# Designing an antibody Fv against a Trypanosoma ubiquitin-like domain-containing protein

Target sequence: MTEGAAAQKITLRLTAKAGITETLPNMNCDPGETLGQVQARIKKKLKRPVLYLFVMRGSEGFIPTPDQTLESLLHAYAESDGQRELSIAVSTGIFHG

Starting Fv, with VH and VL each numbered sequentially: VH: EVQLVESGGGLVQPGGSLRLSCAASGYTSETDVFNWVRQAPGKGLEWVGRIFPYYDMKQYSGKFKGRFTISADTSKNTAYLQMNSLRAEDTAVYYCARDTLIGDTYNEVWGQGTLVTVSS VL: DIQMTQSPSSLSASVGDRVTITCRSSQSLLFGGGINILEWYQQKPGKAPKLLIYKASTLQSGVPSRFSGSGSGTDFTLTISSLQPEDFATYYCFQGLYTPATFGQGTKVEIK

Backbone model:
Amino acid sequence: MTEGAAAQKITLRLTAKAGITETLPNMNCDPGETLGQVQARIKKKLKRPVLYLFVMRGSEGFIPTPDQTLESLLHAYAESDGQRELSIAVSTGIFHG
Amino acid sequence: EVQLVESGGGLVQPGGSLRLSCAASGYTSETDVFNWVRQAPGKGLEWVGRIFPYYDMKQYSGKFKGRFTISADTSKNTAYLQMNSLRAEDTAVYYCARDTLIGDTYNEVWGQGTLVTVSS
Amino acid sequence: DIQMTQSPSSLSASVGDRVTITCRSSQSLLFGGGINILEWYQQKPGKAPKLLIYKASTLQSGVPSRFSGSGSGTDFTLTISSLQPEDFATYYCFQGLYTPATFGQGTKVEIK
């Protein structure tokens, strides 16, 4: 079987923040998966209806729109070009203003 | 009763730097969030960024492209906005706002604002 | 970036009028659990903004009940049921969910 040039998977390194006490193992994801799809998978696994995902770059946390692909987020926020990893903080905190 | 006092504003030349402070009185909470918001003369509100001090997590508007840095000192219940490479278009009143969760209710307090004028 | 568009940009009204201001977001603000992450602010000249409504429809403590918020997803409304003299101000919608957080352009409510 011959595949076209399929993009290499992206590793999500999950870190627990406010309101999350569960152990969060890494996720290996297709680069075309959206952040919204990832969020839905995590909500289902943790059985939580409200979760915030922050794409982390050092101490900077970014909440991108859910239609952005992991590949686009990798190009915007990855610490190193040689590693296909995103750091993601998971929280139940509610933010306004 | 919580109060916020901004300070550090003033007149500065283009290319200069200023550090704004936002000192909160009263209690602290691990749910504290400090937002910086600015308003140019006669214009609307513009979000600059925010910090979650107990997690040292920050967010910025990309408009400022690394020229502005937000930090906090939880021991002093104070947030900071470091502004570098200032330009005339950065002239504005800079507000801080502190949000915290008390039970299920948000408590939000704003400072009075501090004027930054960038002019030759 | 999420665009927050208010309508109208300004209006003139009399004390006692019902005032309606709309806000449209370029992205749905419906987050989870039926919660819309949308806020309304009031600002008077020379003063800091004041939070009126959060989560689209929840009235902030100390805000008069003549203020109400409604809407979901991308379309939101602030209503003042009977305008009072102290309500002449500029009103902003705000989304703080997606980065960068963004304000609407504002709606100035003036005395007719």

All structures and binding outcomes here are predictions from modeled target–binder complexes, not measurements.

## Round 1: VH F52I

The predicted affinity with VH F52I exceeds that of the starting design. Phenylalanine and isoleucine at this CDR-H2 position both rest against target F95, so the contact changes lie elsewhere. VH Y55 gains hydrogen bonds to target K17 and S91, and VH L101 reaches target F95, while VH K58 loses a hydrogen bond to target S59. The smaller side chain may let its neighbors settle closer. This variant becomes the template, the best design so far, on which new edits are made.

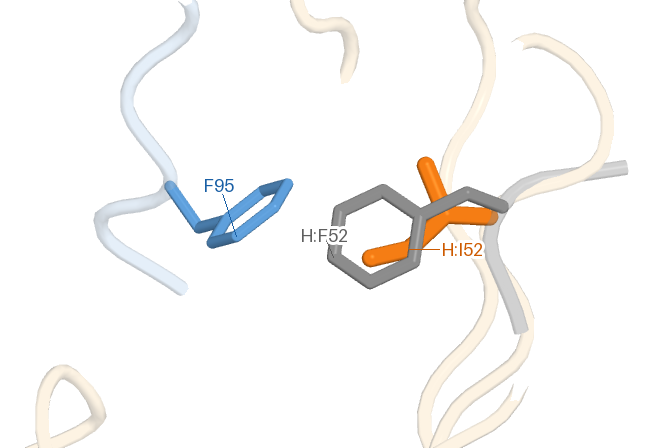
VH F52I beside target F95, with the old side chain gray, the new one orange and the target blue. These views use one predicted model apiece and draw its polar contacts as dashes; only those that persist from model to model count as bonds in the text.

## Round 2: VH Y55E + VL I37M

Modeling suggests that, with VH Y55E + VL I37M, the binder gains affinity. In CDR-H2, glutamate gives up the tyrosine's contacts with target F54, S91 and G93, but stays against K17 and A18 and adds a hydrogen bond to the A18 backbone. Its negative charge may suit the nearby lysine.

In CDR-L1, isoleucine only grazes target Y52, I94 and F95, whereas the longer, flexible methionine lies against H96 and G97. Neither edit can be credited alone, and both enter the template.

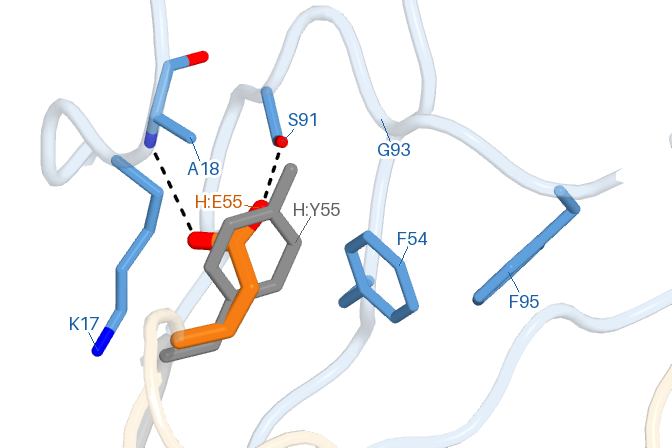
VH Y55E with target K17, A18, F54, S91, G93 and F95.

## Round 3: VH Q59Y

Judged against the template, the VH Q59Y variant's predicted hold on the target is looser. This CDR-H2 glutamine hydrogen-bonds to the backbone of target G61. Tyrosine trades that bond for wider packing, reaching target F54, I63 and F95, and VH E55 loses its backbone bond to target K17. The added hydrophobic contact apparently does not repay the lost polar ones, and glutamine stays.

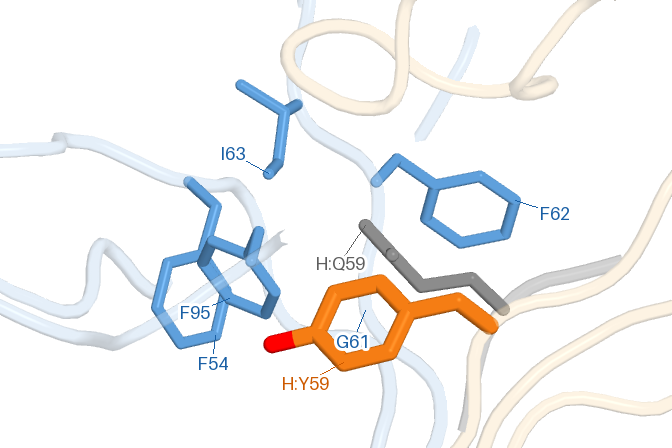
VH Q59Y among target F54, G61, F62, I63 and F95.

## Round 4: VL Y98H

Against the template, VL Y98H is expected to lose heavily on binding. The CDR-L3 tyrosine lies along target I63, P64, T65 and P66. Histidine hydrogen-bonds to the backbone of target I63 and P64 but packs only against T65. This stretch seems to reward coverage by a broad ring more than extra hydrogen bonds, which must compete with water. The template keeps tyrosine.

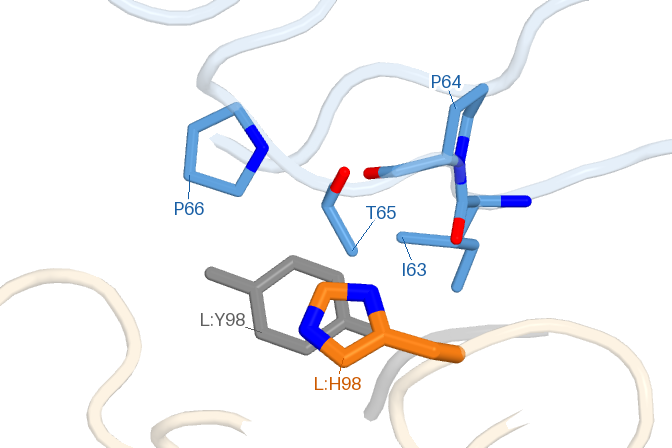
VL Y98H along target I63, P64, T65 and P66.

## Round 5: VL F94Y

The computed affinity with VL F94Y roughly equals the template's. This CDR-L3 phenylalanine only brushes target G97, and tyrosine finds no stable contact. VH T31 loses its packing against target I94, and VL E39 its hydrogen bond to target G97, at no evident cost. The added hydroxyl appears to offer nothing, and the edit is not kept.

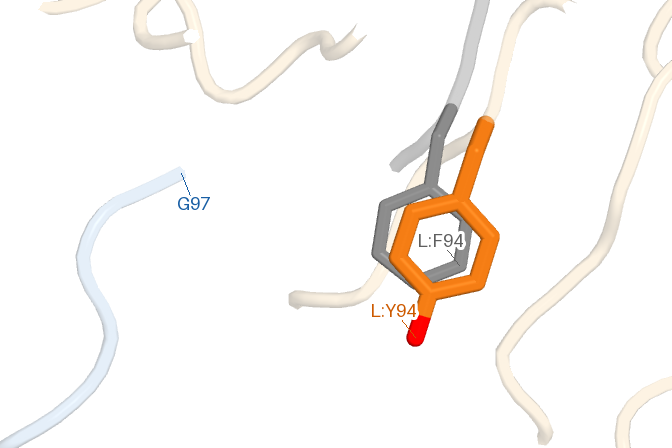
VL F94Y near target G97.

## Round 6: VH V33I + VH E55D + VL T99S

Modeling suggests that VH V33I + VH E55D + VL T99S costs the binder much of its affinity. In CDR-H1, isoleucine keeps valine's contact with target F95 but loses I94. Aspartate, a carbon shorter than glutamate, still bonds to the target A18 backbone but loses the bond to K17 and the packing on both. In CDR-L3, serine preserves threonine's contacts with target F62 and I63.

VL M37 and VL E39 also let go of target G97. The direct losses point toward the VH edits, but none of the three is isolated, and all are dropped.

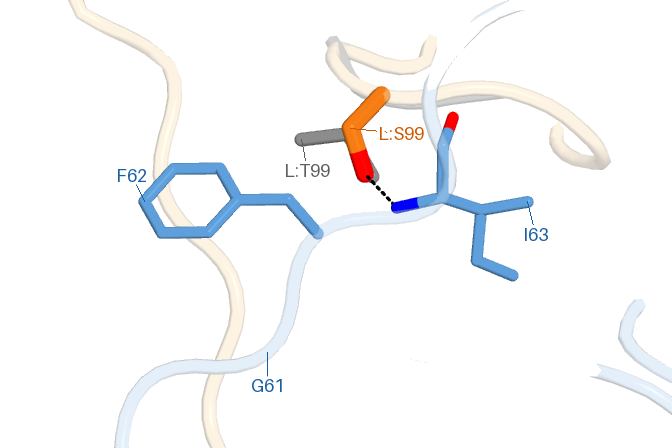
VL T99S beside target G61, F62 and I63.

## Round 7: VL G96H

Compared with the template, the VL G96H variant has a looser modeled hold. The CDR-L3 glycine makes a backbone-to-backbone hydrogen bond with target G97. Histidine replaces it with packing against target H96 and G97, and VL M37 loses touch with target G97. A bulky side chain may keep the backbones apart, so glycine stays.

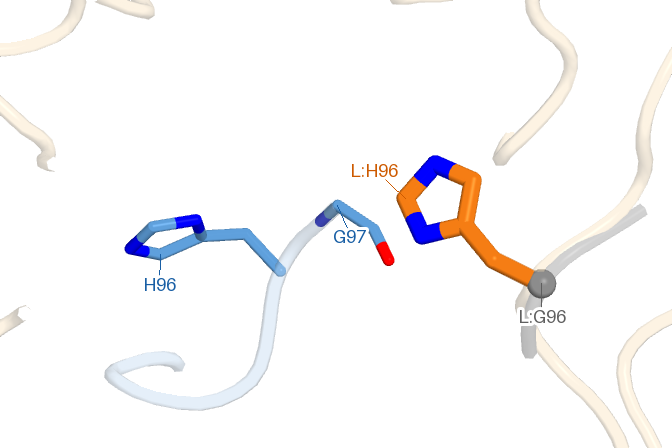
VL G96H with target H96 and G97.

## Round 8: VL T99I

Against the template, VL T99I is predicted to lose by a wide margin. Threonine sits against target F62 and hydrogen-bonds to the I63 backbone through both its own backbone and its side chain. Isoleucine is bulkier and lacks the hydroxyl, a plausible cause, though the variant cannot be placed reliably on the target. The edit is discarded.

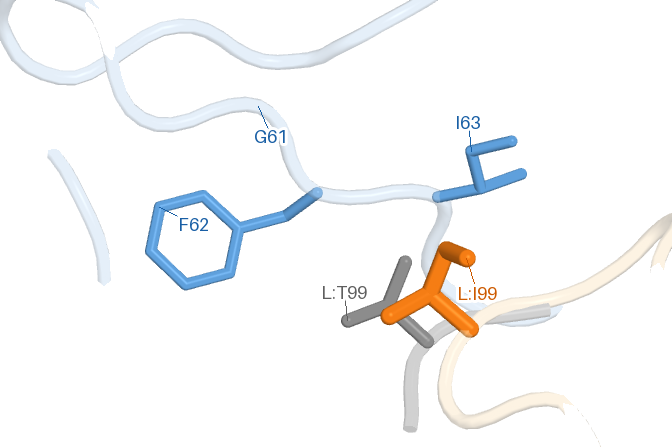
VL T99I with target G61, F62 and I63.

## Round 9: VL F94W

The affinity predicted for VL F94W about matches the template's. Tryptophan, like phenylalanine, only skims target G97. Packing is lost between VH T31 and target I94, VH Q59 and target G61, and VL I2 and target T65. Together with round 5, this suggests that the choice of aromatic ring matters little here. Phenylalanine remains.

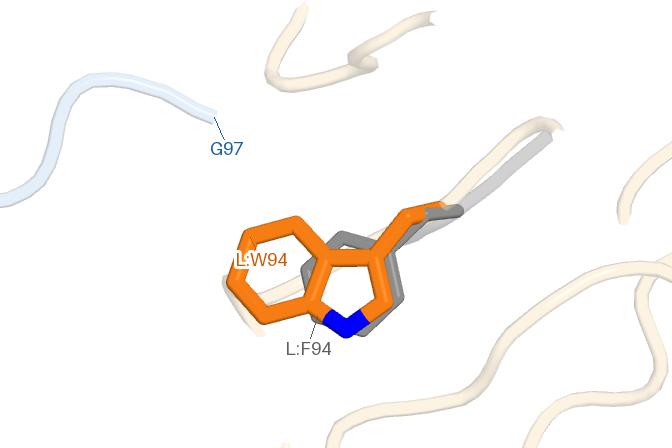
VL F94W near target G97.

## Round 10: VH R50I + VL F31I + VL G96H

With VH R50I + VL F31I + VL G96H, modeling suggests a large loss of affinity. In the template, VH R50 in CDR-H2 leans on target F95, VL F31 in CDR-L1 covers target V50, L51 and Y52, and VL G96 bonds to target G97. The variant has no dependable binding geometry from which to read new contacts. VL G96H is unfavorable alone, but each edit's share here is unknown. None is kept.

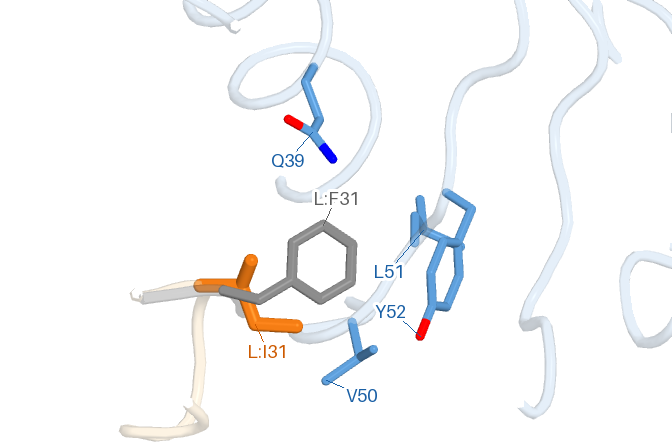
VL F31I, laid onto the earlier design's pose, with target Q39, V50, L51 and Y52.

## Round 11: VH R50L + VL F31L + VL Y98P

Judged against the template, the predicted hold of VH R50L + VL F31L + VL Y98P is far looser. The edits remove the arginine beside target F95 and the aromatic rings covering target V50 to Y52 and I63 to P66. Losing these broad side chains together may leave too little to seat the binder, but its position is too uncertain to confirm this. The template stands.

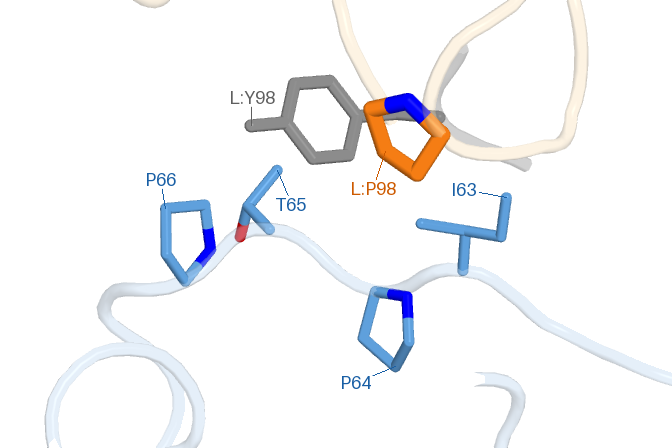
VL Y98P, superimposed on the earlier design's pose, with target I63 to P66.

## Round 12: VH D56L + VL Y54K + VL Y98H

Against the template, VH D56L + VL Y54K + VL Y98H is expected to lose badly on binding. VH D56 in CDR-H2 scarcely meets target S59, while the framework residue VL Y54 rests on target H96. The model settles on no clear arrangement for the variant. VL Y98H could account for the loss, given round 4, so little is learned about the other edits. All are dropped.

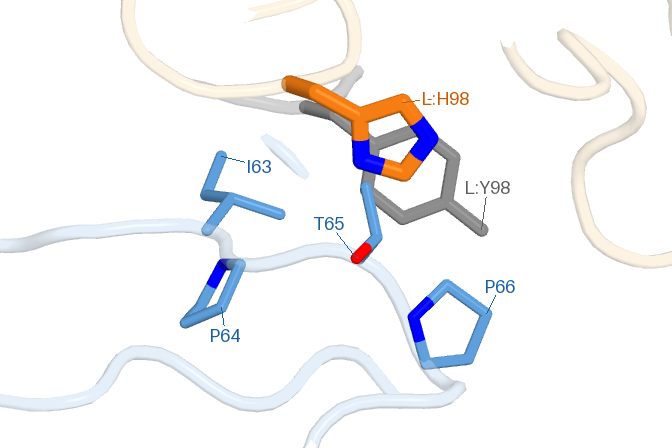
VL Y98H with target I63 to P66.

## Round 13: VH Y106W + VL M37D

The computed affinity with VH Y106W + VL M37D trails the template's. In CDR-H3, tryptophan extends tyrosine's contacts with target I94 and H96 to include F95 and G97. Aspartate, however, gives up methionine's packing and only grazes target H96, which also loses VL Y54. A short, charged side chain may fit poorly here, or the larger ring may displace its neighbors. Neither edit is kept.

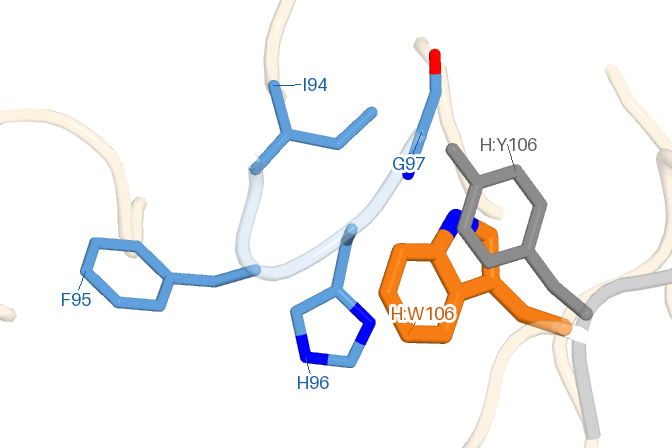
VH Y106W with target I94, F95, H96 and G97.

## Round 14: VL Y98P

Modeling suggests that affinity falls sharply with VL Y98P. Tyrosine's coverage of target I63 to P66 shrinks to a faint touch on I63, and VL I2 and VL Q27 both lose target T65. New packing elsewhere, on target I94 and F95, does not compensate. As with histidine, lost coverage is the likely cause, and proline may also distort the loop. Tyrosine stays.

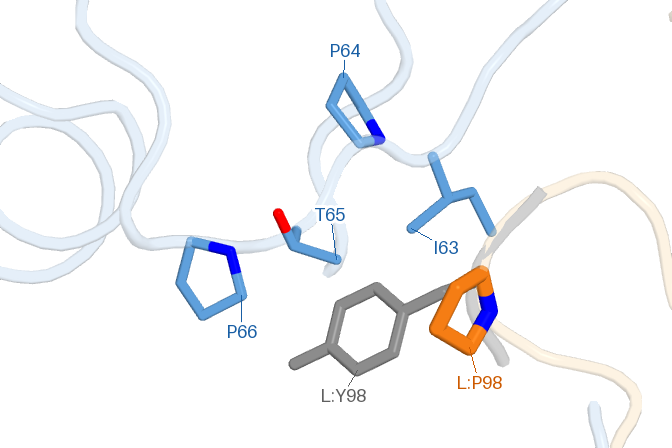
VL Y98P along target I63, P64, T65 and P66.

## Round 15: VH R50L

Relative to the template, the VH R50L variant's modeled hold is much looser. Leucine still meets target F95, and the contacts lost elsewhere are those lost harmlessly in round 9, so the contacts do not explain the result. Arginine's charge or its ability to stack on an aromatic ring may matter. The edit is dropped.

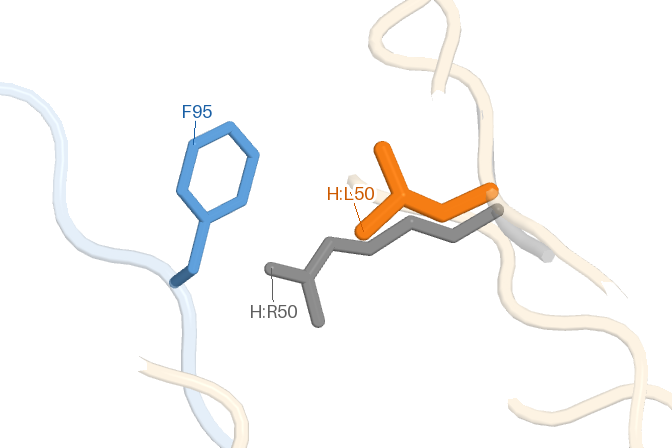
VH R50L beside target F95.

## Round 16: VH Q59L + VH E108L + VL T99Y

Against the template, VH Q59L + VH E108L + VL T99Y is predicted to lose heavily. Leucine cannot reproduce the side-chain hydrogen bond from VH Q59 to target G61, and tyrosine is probably too long to mimic VL T99 at target I63. VH E108 in CDR-H3 has only a marginal contact with target H96 to lose. Without a trustworthy model of the complex, the causes remain unresolved, and the template is unchanged.

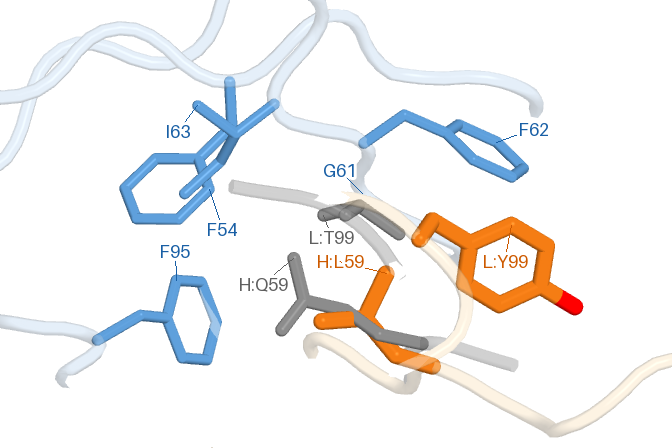
VH Q59L + VL T99Y with target F54, G61, F62, I63 and F95.

## Round 17: VH M57I + VL F31Y + VL G32T

The predicted affinity with VH M57I + VL F31Y + VL G32T exceeds the template's. In CDR-H2, isoleucine keeps methionine's contacts with target F54 and M56 and adds K17. In CDR-L1, tyrosine stays against target Y52 and exchanges packing on V50 and L51 for hydrogen bonds to Q39 and the L51 backbone. Threonine rests against target K43, which glycine hardly reaches.

Elsewhere, VH I52 gains target F54 and I94, and VL K55 forms a backbone bond with target G97 as VL E39 loses its bond there. Adding polar partners while retaining hydrophobic anchors may explain the gain, though no edit is isolated. All three enter the template.

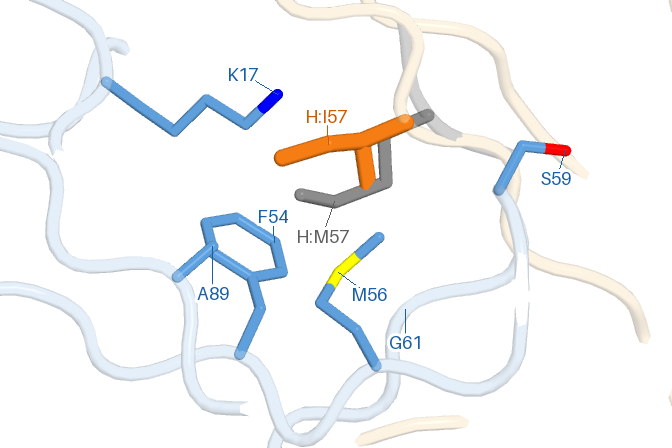
VH M57I with target K17, F54, M56, S59, G61 and A89.

## Round 18: VH R50N + VL L97F

Modeling suggests that, with VH R50N + VL L97F, the binder loses affinity. The short asparagine gives up arginine's contact with target F95. In CDR-L3, phenylalanine keeps leucine's contacts with target Y52 and I63 and adds F95. Round 15 makes the missing arginine the likelier cause, but VL L97F is untested alone. Neither edit is kept.

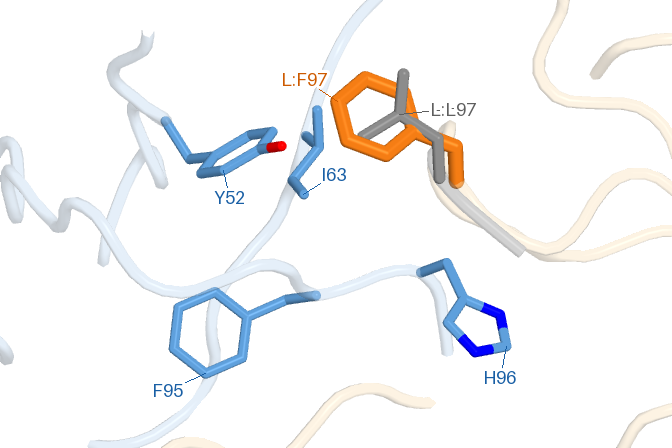
VL L97F with target Y52, I63, F95 and H96.

## The best design

The round 17 template is the best overall and is predicted to bind far better than the start. It carries VH F52I + VH Y55E + VH M57I + VL F31Y + VL G32T + VL I37M.

Final sequence: VH: EVQLVESGGGLVQPGGSLRLSCAASGYTSETDVFNWVRQAPGKGLEWVGRIIPYEDIKQYSGKFKGRFTISADTSKNTAYLQMNSLRAEDTAVYYCARDTLIGDTYNEVWGQGTLVTVSS VL: DIQMTQSPSSLSASVGDRVTITCRSSQSLLYTGGINMLEWYQQKPGKAPKLLIYKASTLQSGVPSRFSGSGSGTDFTLTISSLQPEDFATYYCFQGLYTPATFGQGTKVEIK

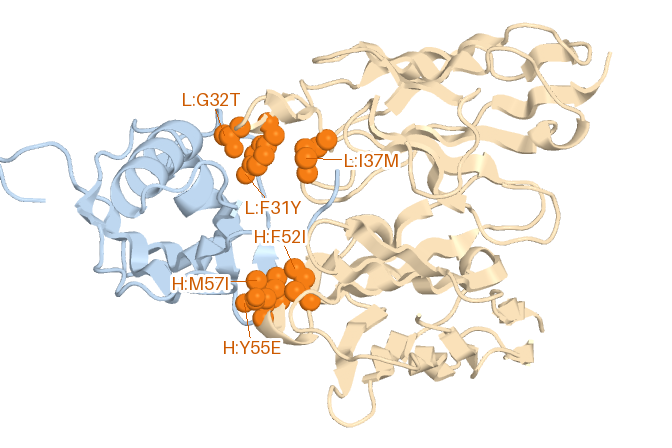
The final complex, with the target pale blue, the binder pale orange and side chains that differ from the start as orange spheres.

## What this target wants from a binder

Along target S59 to P66, the predictions favor hydrogen bonds to the backbone from VH K58, VH Q59 and VL T99, plus broad aromatic cover from VL Y98. Around target F54, M56, I94 and F95, they favor branched hydrophobic side chains at VH 52 and VH 57, with arginine retained at VH 50. Target H96 takes hydrogen bonds from the acidic VH D99, VH E108 and VL E39.

The favored design also has glutamate at VH 55 beside target K17, tyrosine and threonine at VL 31 and VL 32 toward target Q39 and K43, and methionine at VL 37 against target G97. These choices, like VH I57, are supported only in combination.

The predictions argue against histidine or proline at VL 98, isoleucine at VL 99, leucine at VH 50, and rings that trade a hydrogen bond for packing at VH 59 or VL 96. Swapping aromatics at VL 94 brings no predicted gain.